Student: The target is an HTH marR-type domain-containing protein from Nitrobacteraceae: MKTDFTASETSRLDAIFKALSKYQAEISLPQALALIAIARTPGLSVNELAERLDQPQQTVSRHVAVLLGRYQISETVVPRAFIRQEVNVKDPRSRALFLSPEGQSLLKALVADSRTT

The starting binder is an antibody Fv: VH: DVQLQESGPSLVKPSQTLSLTCSVTGDSISKKLWSWIRKFPGNRLEYMGYVLDEDMPFYNPSLKSRISITRDTSKNQYYLDLNSVTTEDTATYYCANGNLEYWGQGTLVTVSA VL: DIVLTQSPATLSVTPGNSVSLSCRASQSVKKSLHWYQQKSHESPRLLIKFAKKLESGIPSRFSGSGSGTDFTLSINSVETEDFGMYFCQQNKDDPETFGGGTKLEIK

Co-folded model of the target and the binder:
Amino acid sequence: MKTDFTASETSRLDAIFKALSKYQAEISLPQALALIAIARTPGLSVNELAERLDQPQQTVSRHVAVLLGRYQISETVVPRAFIRQEVNVKDPRSRALFLSPEGQSLLKALVADSRTT
Amino acid sequence: DVQLQESGPSLVKPSQTLSLTCSVTGDSISKKLWSWIRKFPGNRLEYMGYVLDEDMPFYNPSLKSRISITRDTSKNQYYLDLNSVTTEDTATYYCANGNLEYWGQGTLVTVSA
Amino acid sequence: DIVLTQSPATLSVTPGNSVSLSCRASQSVKKSLHWYQQKSHESPRLLIKFAKKLESGIPSRFSGSGSGTDFTLSINSVETEDFGMYFCQQNKDDPETFGGGTKLEIK
């Protein structure tokens, strides 16, 4: 009986979703996607991040507020900011977004836990 | 021990801009989200919006072309500007933190000719 | 926008009796529903956050329950200082919205 998926493909998907589930109290899927986009391109503005994610700026601003540790969305307290911001040298009214040390650690853990053995 | 205090005019004429200040003590505004809420006659509450940084405001779509929320971290204050007011904007205005745990005492603003 | 419908609009109660206040959301807010009390000439006061978590300094006679669309605030043995307005509020989706309120008054 031929399946439409290899064991390797299904193992990879299983590992990815198990890793996400392990950290779901700390980060949601939209927030993880935002965090990954910032990791790929350090220094994105909120408007540039919104374009990258194909989401309205105000939606992305709420995700950024959560990732900065400035807004609580779940009953558990998020103890650390996963991103940090700096003044954008090209436009001082905007902010450039970077991973914090805590954000870098979270993504490293997600990468490690999403690997198959 | 966070405290918030609204200040500004109690009477504004139609078509003018309503401008309010929230003064925050007991915490720094620089790394947190700060909100404005208003309560109409008849006890209806409306979330107006918040500011996080200069490029990260949120405005209720019902107000988005008329509202601006800004901050001055050196004064530990944030501000509400509501343009082109009508009598429908008569309300008690509250400032509050992002998760609405701490509220100012509220200020009644009447829009009247 | 998520509409929060509170019922009843007014609830008359004799002190010492218990009451329940209802908040129904037009779509699921999961557990992102919060309860506030507002007495005359005062600011709103947070009672319950995330459906059931009692805020620090709030008497234990207040409790919250529910998830999704149906939520209840319960007050065991109502005291005279409990009379006033009660609002639910959701922060699941933008814009954040409030219910129309329930007035708790002396019978």

Where do they meet?

Tutor: The structures and binding changes here all come from computation, with nothing measured in the lab. H: and L: mark the antibody's heavy and light chains, target residues have no prefix, and each chain is numbered sequentially.

In CDR-H2, H:L52 lies against A65 and R70, and H:M56 against V46, S61 and V64. H:L33 and H:N99 meet Y71, while L:F50 covers the loop from Q72 to E75. Acidic antibody side chains pair with R62, R70 and R95.

Student: Take H:S30T with H:D53N. The CDR-H1 serine grazes R70, while the CDR-H2 aspartate salt-bridges R70, hydrogen-bonds to Q85 and rests on R95. If built, would this mutant outbind the start?

Tutor: The prediction is yes, so both substitutions stay. H:N53 gives up the salt bridge but keeps Q85 and R95, and H:T30 takes over from H:K31 in making a backbone hydrogen bond to R70. That arrangement may suit R70 better, though neither substitution can be credited alone.

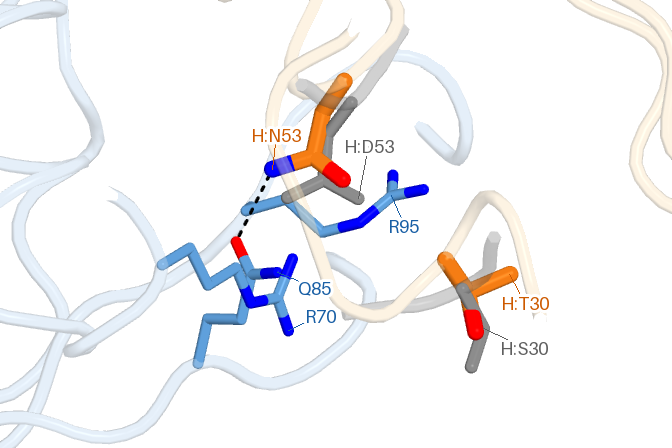
H:D53N and H:S30T near R70, Q85 and R95, with old side chains gray, new ones orange and target residues blue. In every panel, a dashed line is a polar contact in that particular model; the text goes by what most predictions agree on, which may be fewer bonds.

Student: H:M56 touches V46, S61, V64 and R95, and L:K92 in CDR-L3 brushes R62. Does H:M56F with L:K92Y leave affinity intact?

Tutor: No, predicted affinity drops sharply, and no reliable complex emerges. A rigid ring may not fit where flexible methionine does, but the tyrosine could also be responsible.

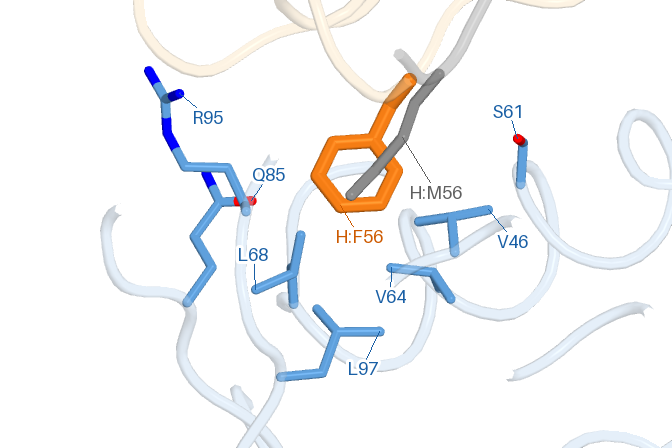
H:M56F among target residues including V46, S61, V64 and L68.

Student: H:G98 in CDR-H3 only just reaches Y71. Does H:G98D favor binding or disfavor it?

Tutor: It strongly disfavors it in the model, which cannot place the antibody with confidence. Perhaps there is no room for a charged side chain beside Y71, or the loop needs glycine's flexibility.

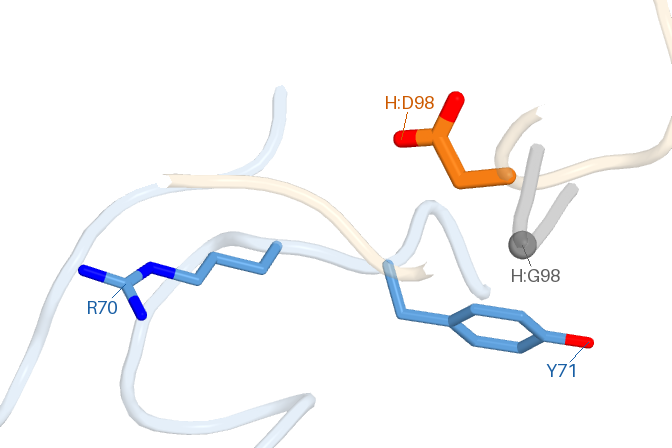
H:G98D beside R70 and Y71.

Student: What about L:K92E, at that glancing contact with R62? Is this mutant a weaker or stronger partner?

Tutor: Apparently neither, as predicted, so it is not kept. Glutamate hardly reaches R62 either, which may be why reversing the charge matters so little.

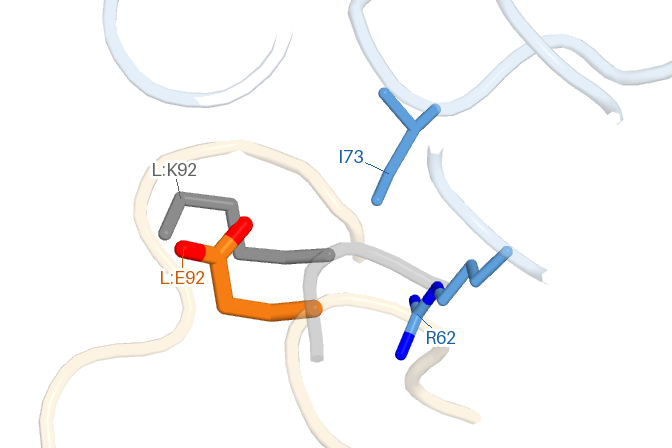
L:K92E with R62 and I73.

Student: H:K32 in CDR-H1 skims R70. Does H:K32E raise, lower or preserve binding?

Tutor: It lowers predicted binding greatly, leaving no dependable pose. An acid near an arginine sounds attractive, and the lysine's slight contact does not explain the loss.

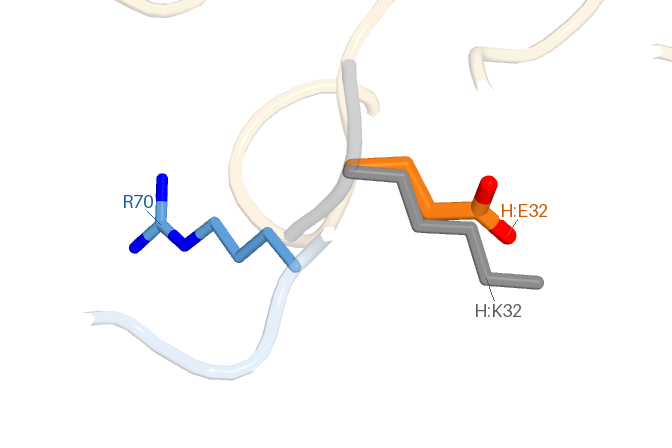
H:K32E near R70.

Student: H:L33 in CDR-H1 sits against A65, R70 and Y71, and L:F50 in CDR-L2 spans Q72 to E75. Would H:L33M with L:F50L beat the best design so far?

Tutor: Probably not; it is predicted to fall far short, and its placement is uncertain. Leucine may cover the loop less well than a broad ring, but two packing sites change together, so the blame cannot be divided.

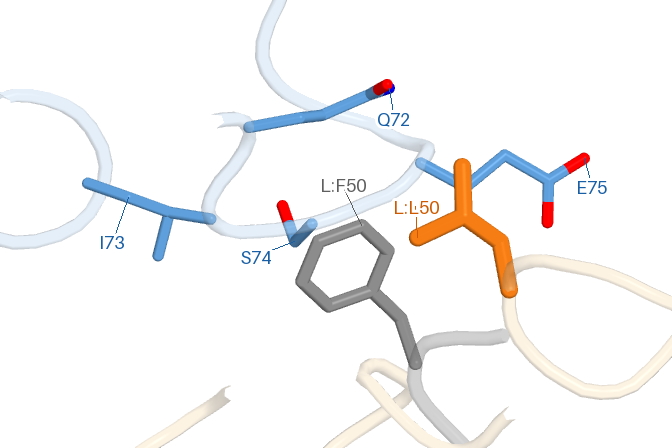
L:F50L beside Q72, I73, S74 and E75.

Student: In CDR-L3, L:K92 grazes R62, while L:D94 leans on it and forms a salt bridge. Is affinity unchanged by L:K92E with L:D94T?

Tutor: No, computed affinity increases, making this the best design so far. L:E92 forms a backbone hydrogen bond to R62, and L:T94 keeps the packing without the salt bridge. Since L:K92E alone is neutral, the gain seems to need the threonine, by itself or in combination.

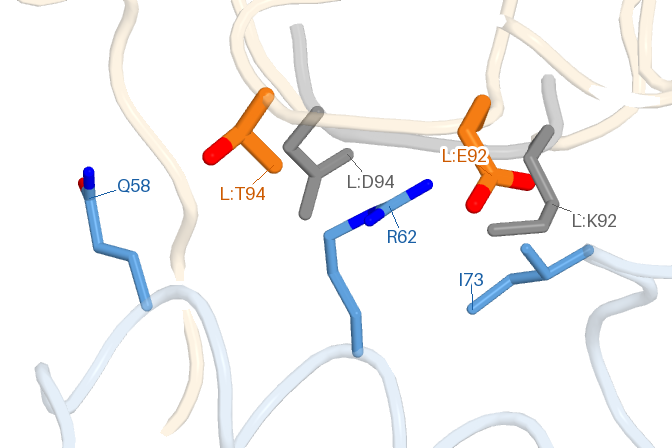
L:D94T and L:K92E with Q58, R62 and I73.

Student: H:T30 has its backbone bond to R70, and H:N53 meets Q85 and R95. Does H:T30S with H:N53E favor binding or disfavor it?

Tutor: The prediction disfavors it. H:E53 bridges to both R70 and R95, yet H:S30 loses its hold on R70, and light-chain hydrogen bonds to the backbone of Q72 and I73 disappear. Those losses may outweigh the new charge pairs.

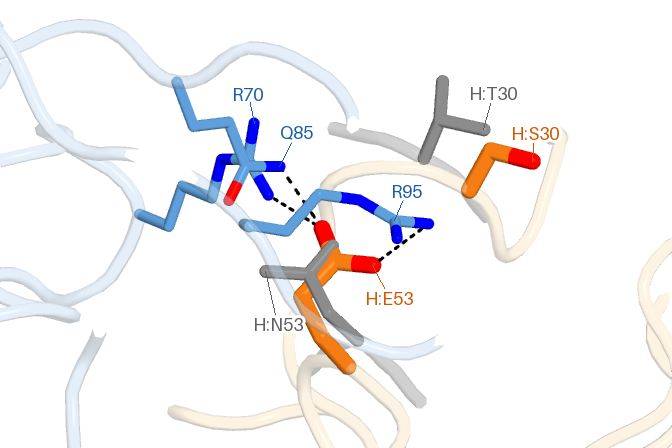
H:N53E and H:T30S with R70, Q85 and R95.

Student: H:D55 in CDR-H2 touches S94 and bonds to the R95 backbone. H:N99 in CDR-H3 lies against Y71 and Q72, bonding to the latter's backbone. Does H:D55T with H:N99F make a weaker or stronger partner?

Tutor: Much weaker, the model suggests, with no trustworthy pose. Losing either hydrogen bond could account for that, as could phenylalanine's bulk.

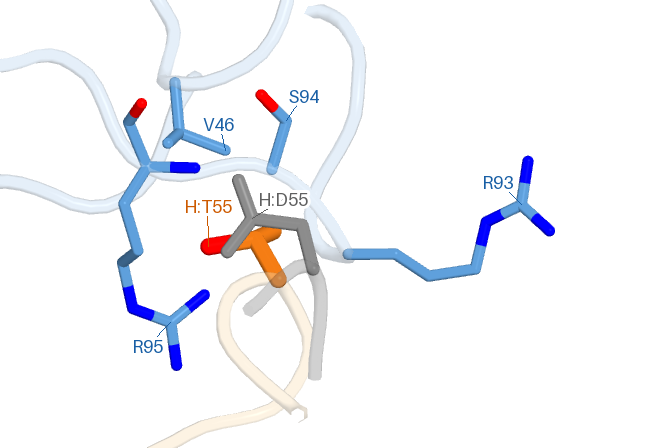
H:D55T laid onto the earlier design's pose, near V46, R93, S94 and R95.

Student: H:P57 in CDR-H2 makes only faint contact with Q57 and Q58. Does H:P57I raise, lower or preserve binding?

Tutor: It raises predicted binding and is carried forward. Isoleucine makes no lasting target contact, and H:Y59 loses its backbone bond to Q58, but neighboring H:M56 now reaches A65 and L68. Replacing proline may let the loop settle methionine more fully into that hydrophobic patch.

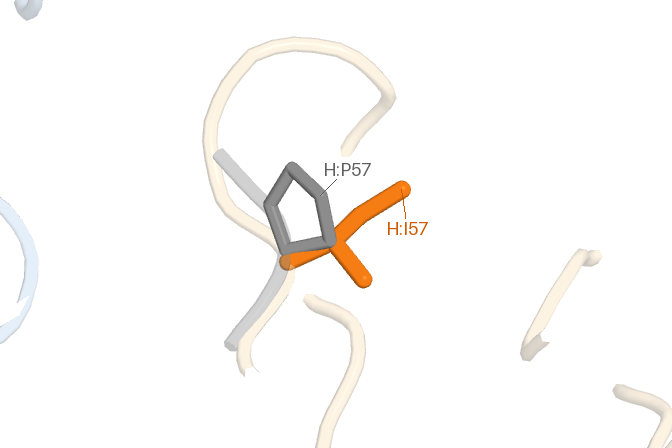
H:P57I, with no target residue close enough to draw.

Student: H:L52 rests on A65 and R70. If H:L52P were built, would it outbind the best design so far?

Tutor: Probably not; it is expected to fall short. Proline only grazes R70 and misses A65. A salt bridge gained between L:E96 and R62 apparently cannot make up for the lost packing.

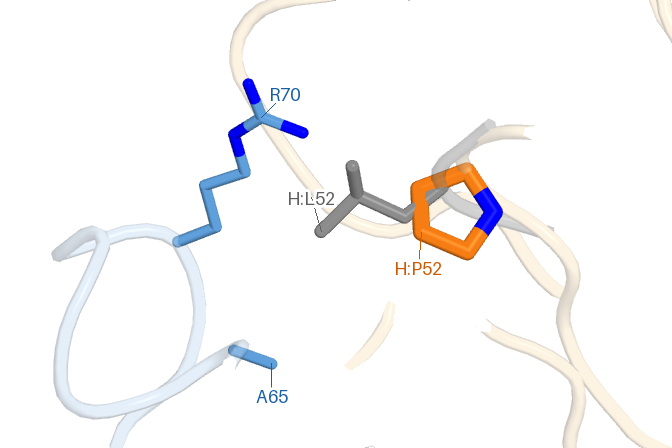
H:L52P beside A65 and R70.

Student: Does H:L52W, replacing that same leucine against A65 and R70, leave affinity intact?

Tutor: No, modelled affinity falls steeply. Tryptophan touches L68 and R70 and hydrogen-bonds to Q85, but it leaves A65, and H:T30 loses its bond to R70. The large ring probably disturbs the local fit.

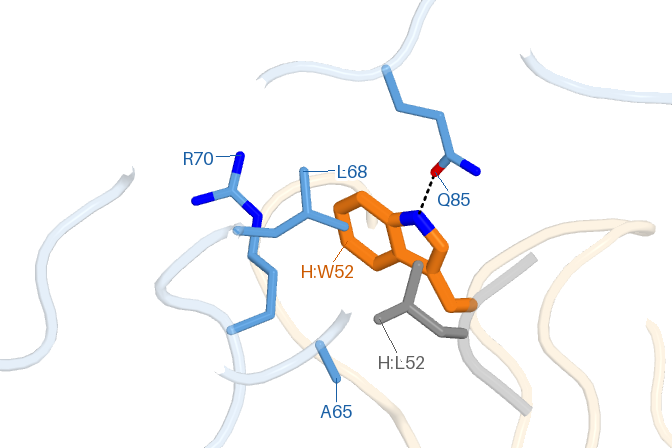
H:L52W with A65, L68, R70 and Q85.

Student: H:N99 nestles against Y71 and Q72 and bonds to the Q72 backbone. Is H:N99T favorable or unfavorable for binding?

Tutor: Highly unfavorable, by prediction. Threonine holds no stable contact, and the bonds from H:T30 to R70 and L:S32 to I73 go too. Asparagine's amide seems to offer a reach that the shorter, branched side chain lacks.

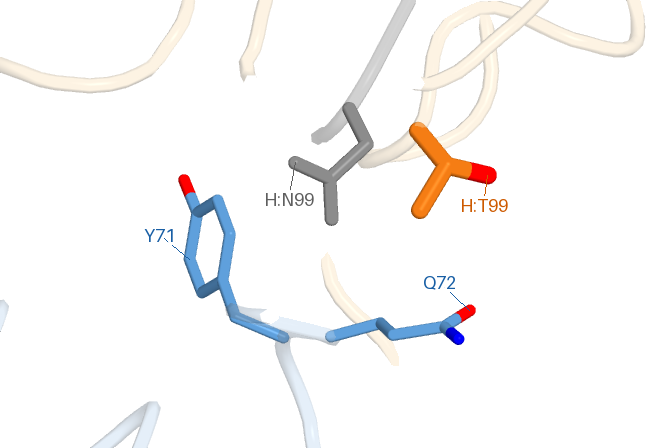
H:N99T beside Y71 and Q72.

Student: Returning to the leucine on A65 and R70, is the H:L52N mutant a weaker or stronger partner?

Tutor: Far weaker, it appears from the model. Asparagine hydrogen-bonds to R70 but loses leucine's packing, while H:T30, H:N53 and H:M56 each lose a contact. The two residues are similar in size, so this spot likely needs nonpolar character as well as shape.

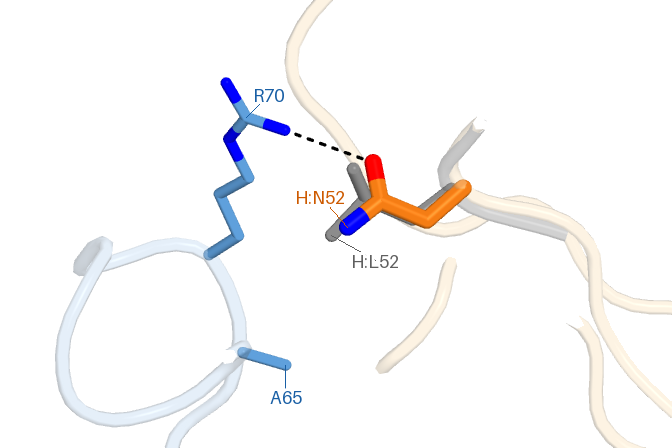
H:L52N beside A65 and R70.

Student: H:F58 in CDR-H2 lies on Q58, and L:E92 makes a backbone bond to R62. Does H:F58Y with L:E92I raise, lower or preserve binding?

Tutor: It preserves predicted binding, and the pair is not adopted. Both contacts persist, and L:E96 gains a salt bridge to R62. Plausibly tyrosine supplies the same ring, and the backbone bond does not require glutamate.

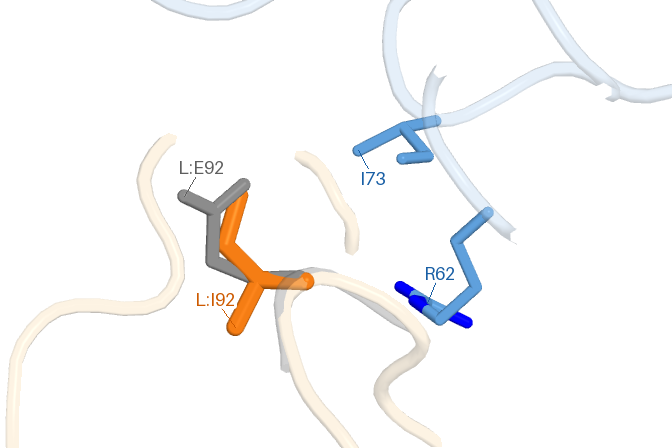
L:E92I with R62 and I73.

Student: Which design is best overall?

Tutor: The one carrying H:S30T, H:D53N, H:P57I, L:K92E and L:D94T. It has a confidently modelled interface and is predicted to bind far better than the start: VH: DVQLQESGPSLVKPSQTLSLTCSVTGDSITKKLWSWIRKFPGNRLEYMGYVLNEDMIFYNPSLKSRISITRDTSKNQYYLDLNSVTTEDTATYYCANGNLEYWGQGTLVTVSA VL: DIVLTQSPATLSVTPGNSVSLSCRASQSVKKSLHWYQQKSHESPRLLIKFAKKLESGIPSRFSGSGSGTDFTLSINSVETEDFGMYFCQQNEDTPETFGGGTKLEIK

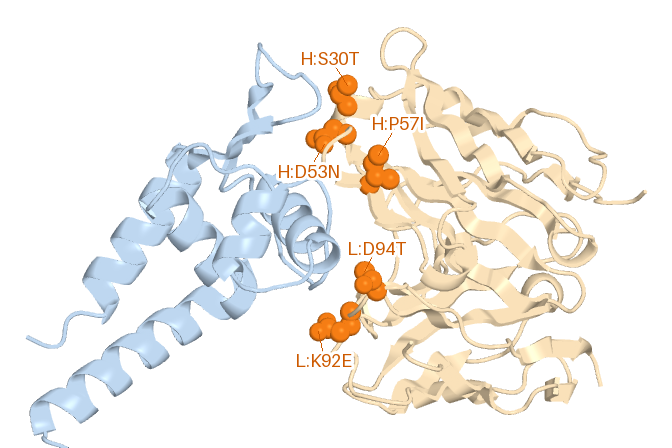
The final complex, with the target pale blue, the binder pale orange and side chains that differ from the start as orange spheres.

Student: What does this target want from a binder?

Tutor: The predictions favor fitted nonpolar side chains against the helix around A65: leucine at H:52 and methionine at H:56, with isoleucine rather than proline next door. Along the loop from Y71 to E75, they favor asparagine at H:99 bonding to the backbone. H:L33 and L:F50 supply packing there, though their separate importance is unresolved.

Around the arginines, more salt bridges are not reliably better. The favored combinations put neutral polar residues at H:30, H:53 and L:94 while H:E54 still pairs with R95, and L:92 tolerates several side chains. The predictions argue against acids at H:32 and H:98, threonine at H:99, and proline, a bulky ring or a polar amide at H:52.